The target is baseplate assembly protein J from Enterobacterales.

Target sequence: MADRLTVQSARIVTWRLNAKLYFYPGPESEPILAAAESSFRKWLAEQGLIGQDVALSAIAAALHVHGVQRVEIIEPTQNMAISDIQAARCESFTISEGGRNE

Starting binder sequence: SIIMGMEDDDGTEMRAVIRKEGNTIVFNWTIENKKKGFKLLLKFVYDLKDPKAGPQLIEKRAYNISLKDEKEYKKKATKINKKTLKDVIKILQ

Here is the predicted structure of the unmutated complex.
């Protein structure tokens, strides 16, 4: 009896980050913004395993570096559940200073 | 300031630092592929007093990049600048 062999790769679920960072009063905010980006990229390097959810709290923790008062995540708007046949990939991100454009 | 990042299918990383400098918005792109060993730096300026012109490339520095890839990534950066311009102005105003 001939079997049909089907090979499936994991489905990639893409997501984007749009976040605003609010800083404590101080000199230049640019180095803090860059540090938050670096921390987020480090977290991304560990993220995206098969079955690994994308949690808003984890994103916020990755961005909440020294000098950041709070993180406002504009996108995504809710946690992403990732199944055992899926893996998440952040296709792009935008991280900006908050508080000046409200 | 705004930082945008994205990665192309071949592992090329595109990063923009965007800020307002007086009456202009400056897009500083760093485009790098560690596997191929190339780097491309592009600086675009958008004049808030001359909005019809759109963001204009004013500086380019290319390291170990083919003319084909250089043209491709200049095109991609230009498209992203146009797509994001409205939101960028709103954030940086």
């Amino acid at each position: 009896m001939a079997d049909r062999l089907t090979v499936q790769s994991a489905r990639i679920v893409t997501w984007r980050l749009n976040a605003k960072l609010y800083f404590y009063p101080g000199p230049e905010s640019e180095p803090i913004l860059a540090a938050a980006e670096s921390s987020f990229r480090k977290w991304l390097a560990e993220q995206g395993l098969i079955g690994q959810d994308v949690a808003l709290s984890a994103i916020a923790a990755a961005l909440h570096v020294h000098g950041v008062q709070r993180v406002e995540i504009i996108e995504p708007t809710q946690n992403m559940a990732i199944s055992d046949i899926q893996a998440a990939r952040c296709e792009s991100f935008t991280i900006s200073e908050g508080g000046r454009n409200e | 300031s705004i930082i945008m990042g994205m990665e192309d299918d071949d592992g090329t990383e595109m990063r923009a630092v965007i800020r307002k400098e007086g009456n202009t918005i400056v897009f500083n792109w760093t485009i790098e592929n560690k596997k191929k060993g190339f780097k491309l730096l592009l600086k675009f300026v958008y004049d808030l007093k001359d909005p019809k012109a759109g963001p204009q490339l004013i500086e380019k520095r290319a390291y170990n990049i083919s003319l084909k890839d250089e043209k491709e990534y200049k095109k991609k950066a230009t498209k992203i600048n146009k797509k994001t311009l409205k939101d960028v102005i709103k954030i940086l105003q």

Every structure and binding outcome described here is predicted by computation, not measured.

## Mutant 1: position 15

Isoleucine in place of the binder's Arg15 is predicted to be severely damaging. In the starting design, this second-strand arginine lies against target Glu37 and forms a salt bridge with it, despite the nearby positive charge of target Arg41. The mutant cannot be placed reliably on the target, plausibly because isoleucine offers the glutamate no countercharge. The starting sequence remains the working design.

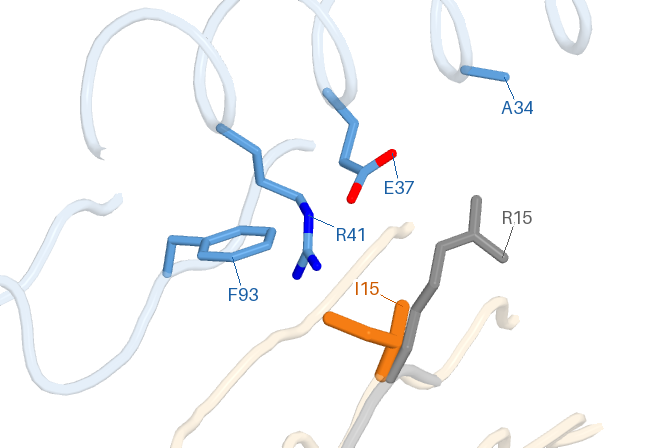
Isoleucine (orange) in place of binder Arg15 (gray), with target Ala34, Glu37, Arg41 and Phe93 in blue. Throughout, dashed lines are the polar contacts of just the one model drawn; the text goes by what most predictions agree on, which may be fewer bonds.

## Mutant 2: positions 5, 15 and 91

Isoleucine in place of Gly5, glycine in place of Arg15 and arginine in place of Ile91 are computed to be highly unfavorable. No dependable binding geometry emerges. Binder Gly5 normally makes a backbone hydrogen bond with target Phe93, while the helical Ile91 only grazes target Ser96 and Glu97. Losing the Arg15 salt bridge may again matter, but the mutations cannot be separated.

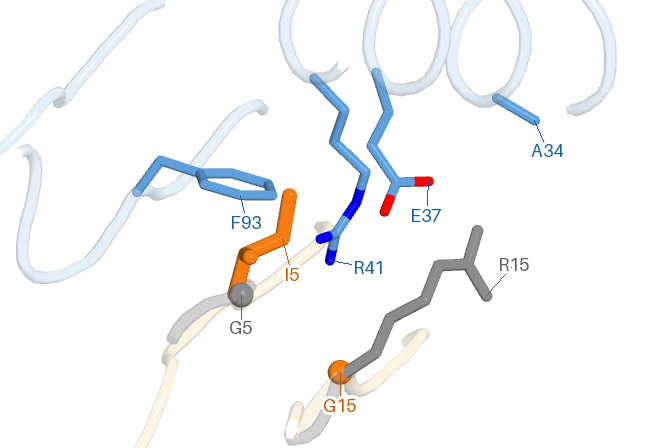
Isoleucine in place of Gly5 and glycine in place of Arg15, overlaid on the earlier pose near target Glu37, Arg41 and Phe93.

## Mutant 3: positions 6, 13 and 15

With valine in place of Met6, aspartate in place of Glu13 and leucine in place of Arg15, the modelled interaction gets far weaker. The binder's placement is again uncertain. Its Met6 had rested on target Ser92, and its Glu13 had paired with target Arg41. Shortening Glu13 while removing Arg15 probably disturbs neighboring salt bridges together.

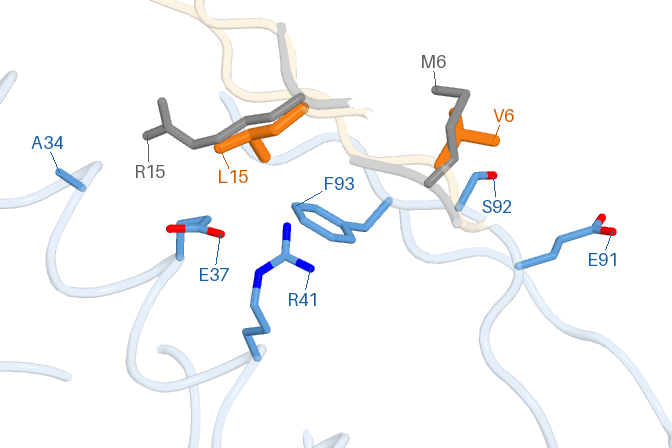
Leucine in place of Arg15 and valine in place of Met6, with target Glu37, Arg41 and Ser92.

## Mutant 4: positions 6 and 8

Phenylalanine in place of Met6 and glutamate in place of Asp8 are predicted to stabilize the complex. The ring takes over the contact with target Ser92, and the longer acid just reaches target Arg89. Between them, binder Glu7 gains backbone hydrogen bonds to target Arg89 and Glu91, while binder Ser1 settles against target Glu30. The first strand thus appears better seated, and both mutations enter the working design.

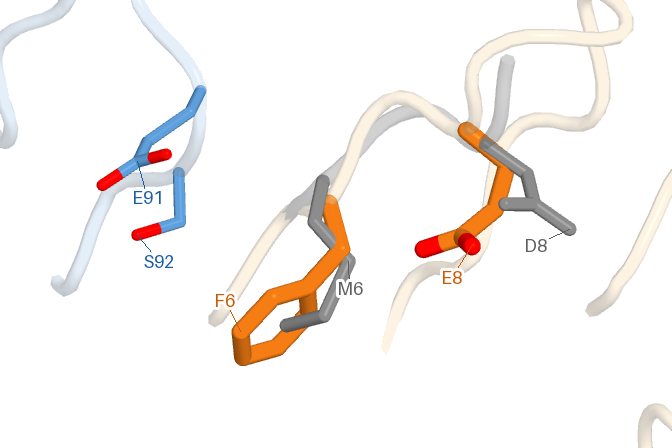
Phenylalanine in place of Met6 and glutamate in place of Asp8, with target Glu91 and Ser92.

## Mutant 5: positions 6 and 13

Methionine in place of Phe6 and leucine in place of Glu13 are predicted to destabilize the complex greatly. Methionine still meets target Ser92, but uncharged leucine cannot keep the salt bridge to target Arg41 and hardly reaches it. The new backbone bonds of binder Glu7 also disappear. Either loss could contribute.

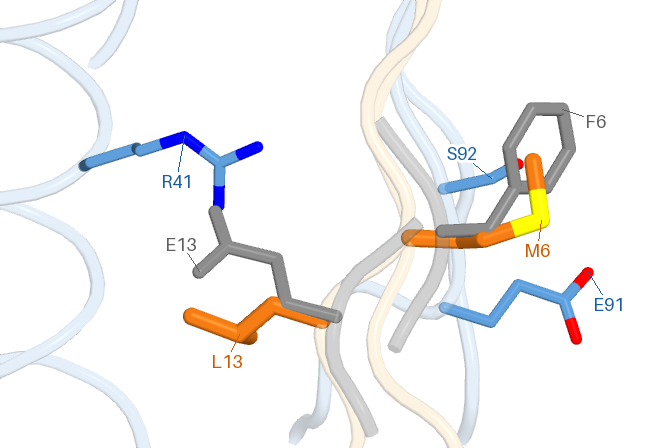
Methionine in place of Phe6 and leucine in place of Glu13, with target Arg41, Glu91 and Ser92.

## Mutant 6: positions 4 and 5

Tyrosine in place of both Met4 and Gly5 is computed to be strongly unfavorable. Binder Tyr5 keeps the backbone bond to target Phe93, leans on that residue and hydrogen-bonds to target Arg41. However, Tyr4 only brushes target Thr94, where methionine sat closely, and binder Glu7 loses its bond to target Arg89. The added bulk may shift the strand enough to outweigh the new contacts.

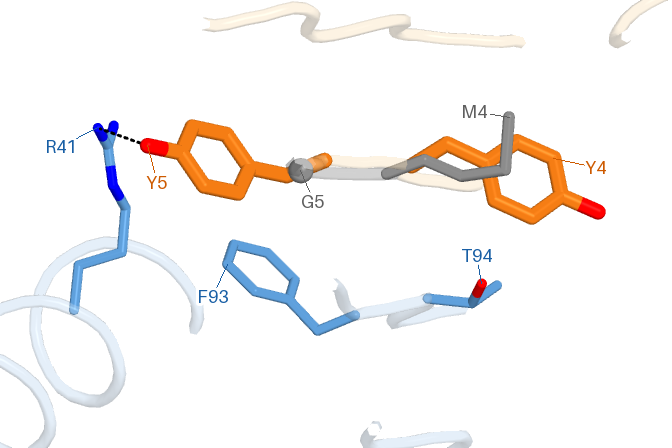
Tyrosines in place of Met4 and Gly5, with target Arg41, Phe93 and Thr94.

## Mutant 7: positions 3 and 4

Valine in place of Ile3 and glutamate in place of Met4 make the modelled interaction much weaker. Local contacts do not explain this: valine still touches target Leu33 and Glu37 and pairs with the Ile95 backbone, while glutamate meets target Thr94. Elsewhere, binder Ser1 leaves target Glu30 and binder Glu7 loses its backbone bonds, although the backbone of binder Met14 gains a bond to target Arg41.

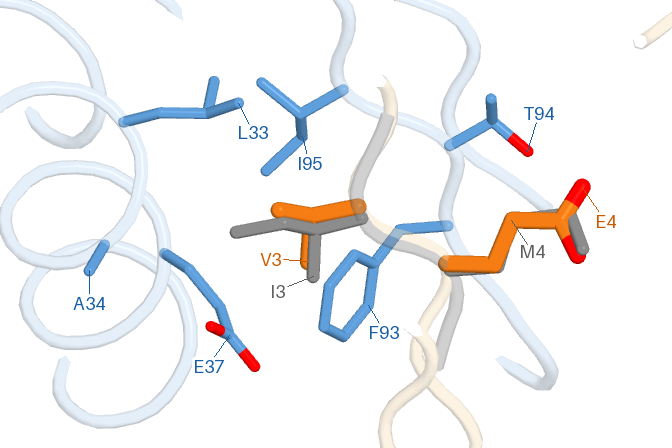
Valine in place of Ile3 and glutamate in place of Met4, with target Leu33, Glu37, Thr94 and Ile95.

## Mutant 8: positions 4 and 24

Glutamine in place of Met4 and leucine in place of Thr24 are predicted to be damaging. Glutamine preserves the contact with target Thr94, and position 24, on the binder's third strand, makes no lasting contact with either side chain. The backbone bond between binder Glu7 and target Glu91 is lost, though which mutation is responsible is unclear.

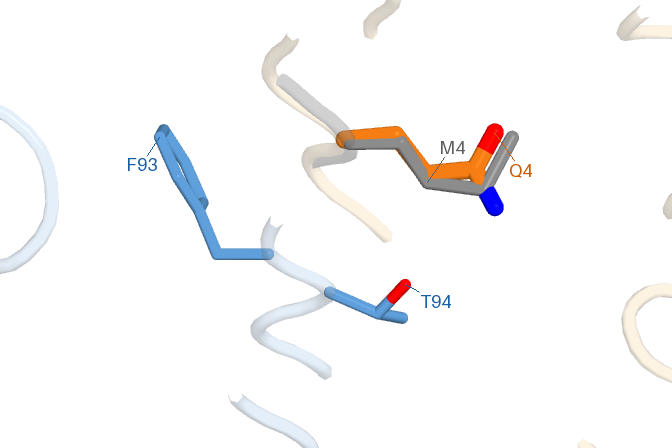
Glutamine in place of Met4, with target Phe93 and Thr94.

## Mutant 9: positions 3, 7 and 9

Tyrosine in place of Ile3, asparagine in place of Glu7 and tryptophan in place of Asp9 are computed to be unfavorable. Tyrosine adds a hydrogen bond to target Glu30, and asparagine bonds to the backbone of target Cys90. Tryptophan lies against target Ile12 and Arg89 but gives up aspartate's salt bridge to the latter. Binder Ser1 also releases target Glu30 and Glu97, and binder Arg15 fits less closely against target Glu37, so the new contacts seem to come at the expense of established ones.

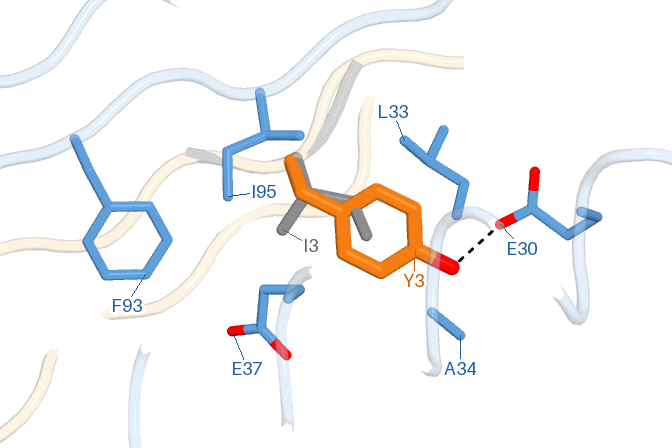
Tyrosine in place of Ile3, with target Glu30, Leu33, Ala34 and Glu37.

## Mutant 10: positions 4, 19 and 91

Leucine in place of Met4, tyrosine in place of Arg19 and serine in place of Ile91 are predicted to destabilize the complex sharply. Leucine still meets target Thr94, but the other new side chains make no persistent contact. The lost salt bridge from binder Arg19 to target Glu30 is a plausible cause, alongside the loss of binder Glu7's backbone bonds.

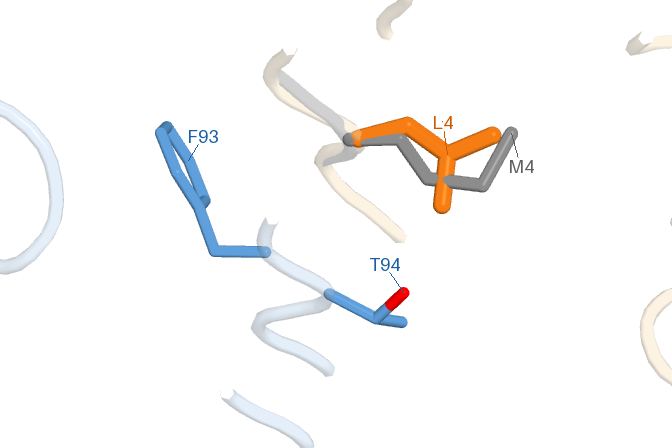
Leucine in place of Met4, with target Phe93 and Thr94.

## Mutant 11: positions 3 and 91

With tyrosine in place of Ile3 and valine in place of Ile91, the modelled interaction becomes far weaker. Valine loses a marginal contact with target Ser96. Tyrosine again bonds to target Glu30, and again binder Ser1 and Arg15 lose their close fit against target Glu30 and Glu37, respectively. The recurrence suggests that the ring crowds its neighbors, although it is not tested alone.

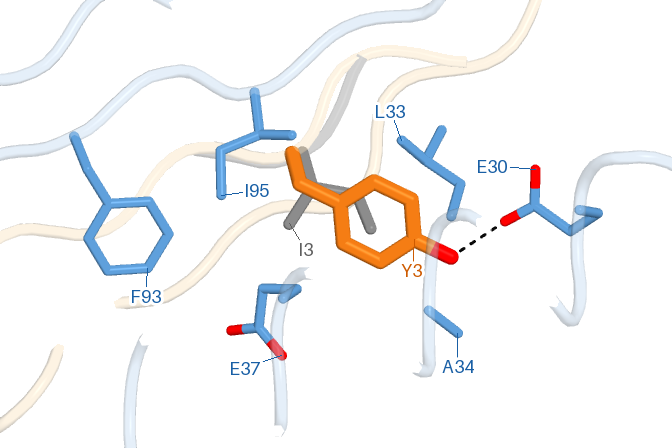
Tyrosine in place of Ile3, with target Glu30, Leu33, Glu37 and Ile95.

## Mutant 12: positions 4, 7 and 67

Glutamine in place of Met4, phenylalanine in place of Glu7 and lysine in place of Leu67 are predicted to be advantageous. Binder Phe7 retains the backbone bond to target Glu91, though not that to Arg89, and nestles among target Leu44, Cys90, Glu91 and Phe93. This largely nonpolar patch should suit a ring better than a carboxylate. Glutamine, earlier part of an unfavorable pair, now hydrogen-bonds to target Thr94, and binder Ser1 gains a bond to target Glu97. Lysine makes no lasting contact. All three mutations join the working design.

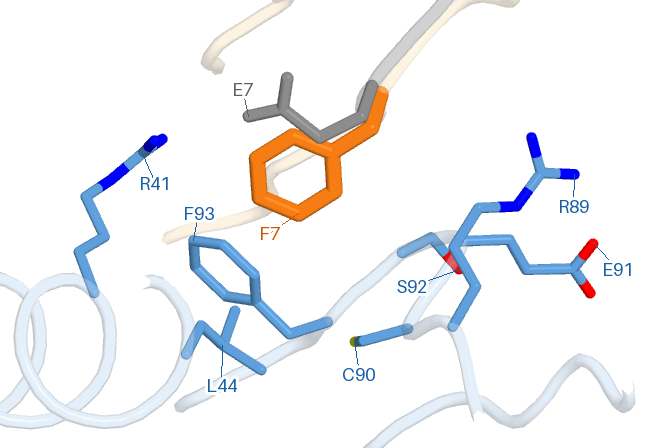
Phenylalanine in place of Glu7, with target Leu44, Cys90, Glu91 and Phe93.

## Mutant 13: positions 7 and 90

Tryptophan in place of Phe7 and glutamate in place of Lys90 are computed to be very unfavorable. The prediction settles on no reliable arrangement. The indole may be too large for the patch around target Leu44 and Phe93. Binder Lys90 had no stable target contact, but an indirect effect of reversing its charge cannot be excluded.

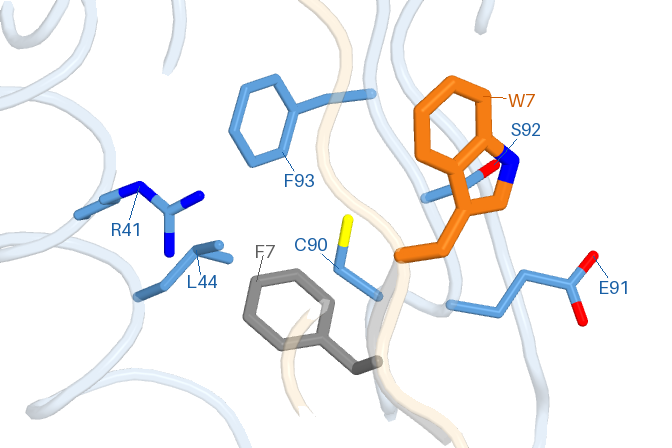
Tryptophan in place of Phe7, overlaid on the earlier pose near target Leu44, Cys90 and Phe93.

## Mutant 14: position 20

Tyrosine in place of Lys20 is predicted to be tolerated, leaving the interaction about unchanged. Neither side chain at this second-strand position engages the target consistently, which fits the neutral result. The working design keeps lysine.

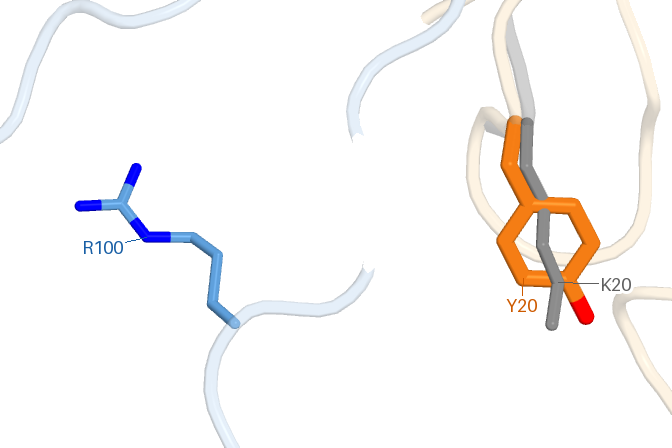
Tyrosine in place of Lys20, with target Arg100.

## Mutant 15: positions 7 and 15

Histidine in place of Phe7 and glutamate in place of Arg15 are predicted to be highly damaging. The more polar histidine keeps only the backbone bond to target Glu91, and binder Asp9 loses its salt bridge to target Arg89. Binder Glu15 pairs with target Arg41 but sits close to target Glu37, probably turning a former attraction into repulsion.

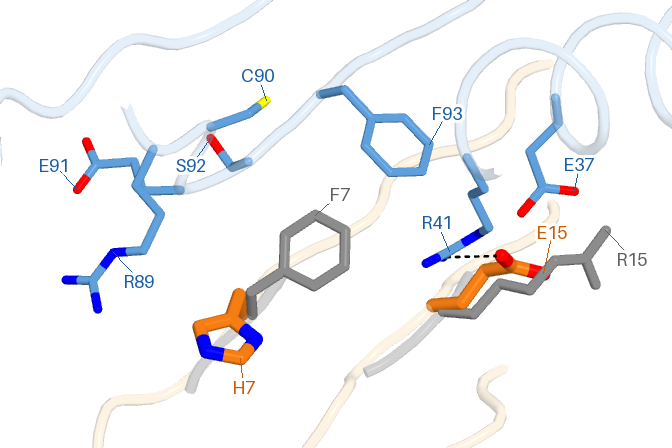
Histidine in place of Phe7 and glutamate in place of Arg15, with target Glu37, Arg41, Glu91 and Phe93.

## Mutant 16: position 7

Leucine in place of Phe7 weakens the modelled interaction. The backbone bond survives, but the side-chain contacts with target Leu44, Cys90, Glu91 and Phe93 do not. This single mutation isolates the value of phenylalanine and suggests that hydrophobicity is insufficient without the ring's reach and flat shape.

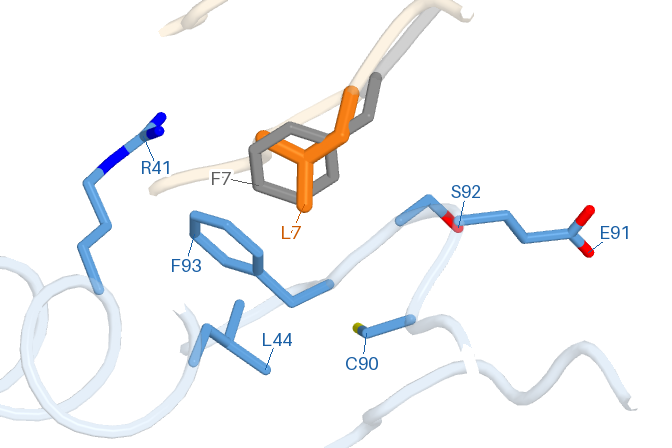
Leucine in place of Phe7, with target Leu44, Cys90, Glu91 and Phe93.

## Mutant 17: position 16

Valine in place of Ala16 is computed to be favorable. The contacts offer no explanation, since neither residue holds the target and binder Ser1 even loses its extra bond to target Glu97. Valine's preference for β-structure may steady the second strand beside binder Arg15. The mutation is carried into the working design.

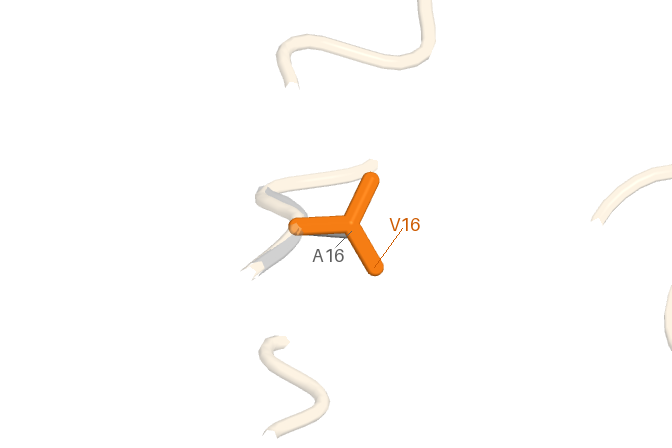
Valine in place of Ala16, with no target residue near enough to show.

## Mutant 18: positions 6 and 7

Methionine in place of Phe6 and glutamate in place of Phe7 are predicted to destabilize the complex severely. Both restore starting residues. Methionine maintains contact with target Ser92, whereas glutamate only skims target Arg89 and Glu91, lacking both the ring's contacts and the backbone bond. Leaving the nonpolar patch uncovered probably contributes, and neither mutation is kept.

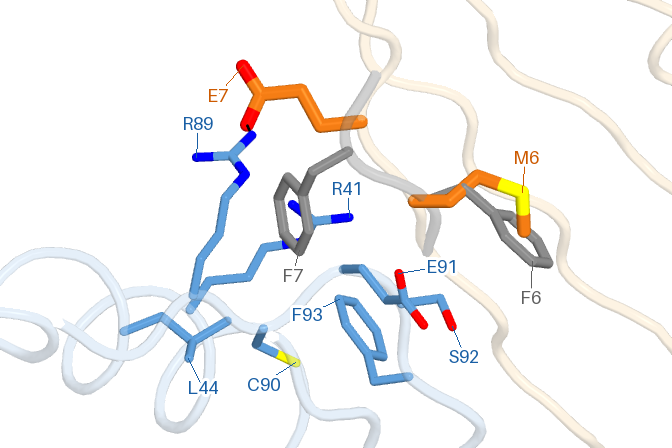
Glutamate in place of Phe7 and methionine in place of Phe6, with target Leu44, Arg89, Glu91, Ser92 and Phe93.

## The resulting design

Mutant 17 is the best design overall, with a confidently modelled interface and a predicted interaction far more favorable than at the start. It carries the new residues Gln4, Phe6, Phe7, Glu8, Val16 and Lys67.

Final binder sequence: SIIQGFFEDDGTEMRVVIRKEGNTIVFNWTIENKKKGFKLLLKFVYDLKDPKAGPQLIEKRAYNISKKDEKEYKKKATKINKKTLKDVIKILQ

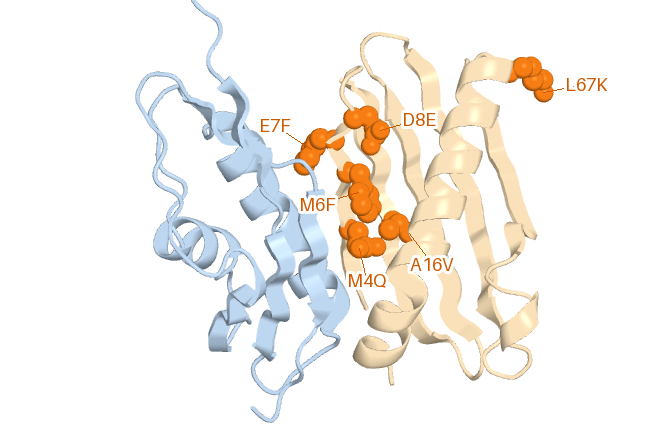
The final complex, with the target pale blue, the binder pale orange and side chains that differ from the start as orange spheres.

The predictions favor a binder that pairs edge to edge with a target strand, using the backbones of Ser1, Ile3, Gly5 and Phe7 to bond with target Glu97, Ile95, Phe93 and Glu91, respectively. Along this strand, the clearest preference is for phenylalanine at position 7, covering the patch around target Leu44, Cys90 and Phe93. Less direct evidence, from combined mutations, supports isoleucine at position 3 against the target helix, glycine at 5, and glutamine at 4 and phenylalanine at 6 against target Thr94 and Ser92.

Around this strand, the predictions favor complementary charges: binder Arg15 for target Glu37 most clearly, together with Glu13 for target Arg41, Arg19 for target Glu30 and Asp9 for target Arg89. Valine at position 16 helps, apparently indirectly. The models argue against removing or reversing these charges, replacing Phe7 with a smaller, more polar or possibly larger side chain, and placing bulky rings at positions 3 to 5, where new contacts tend to accompany the loss of existing ones.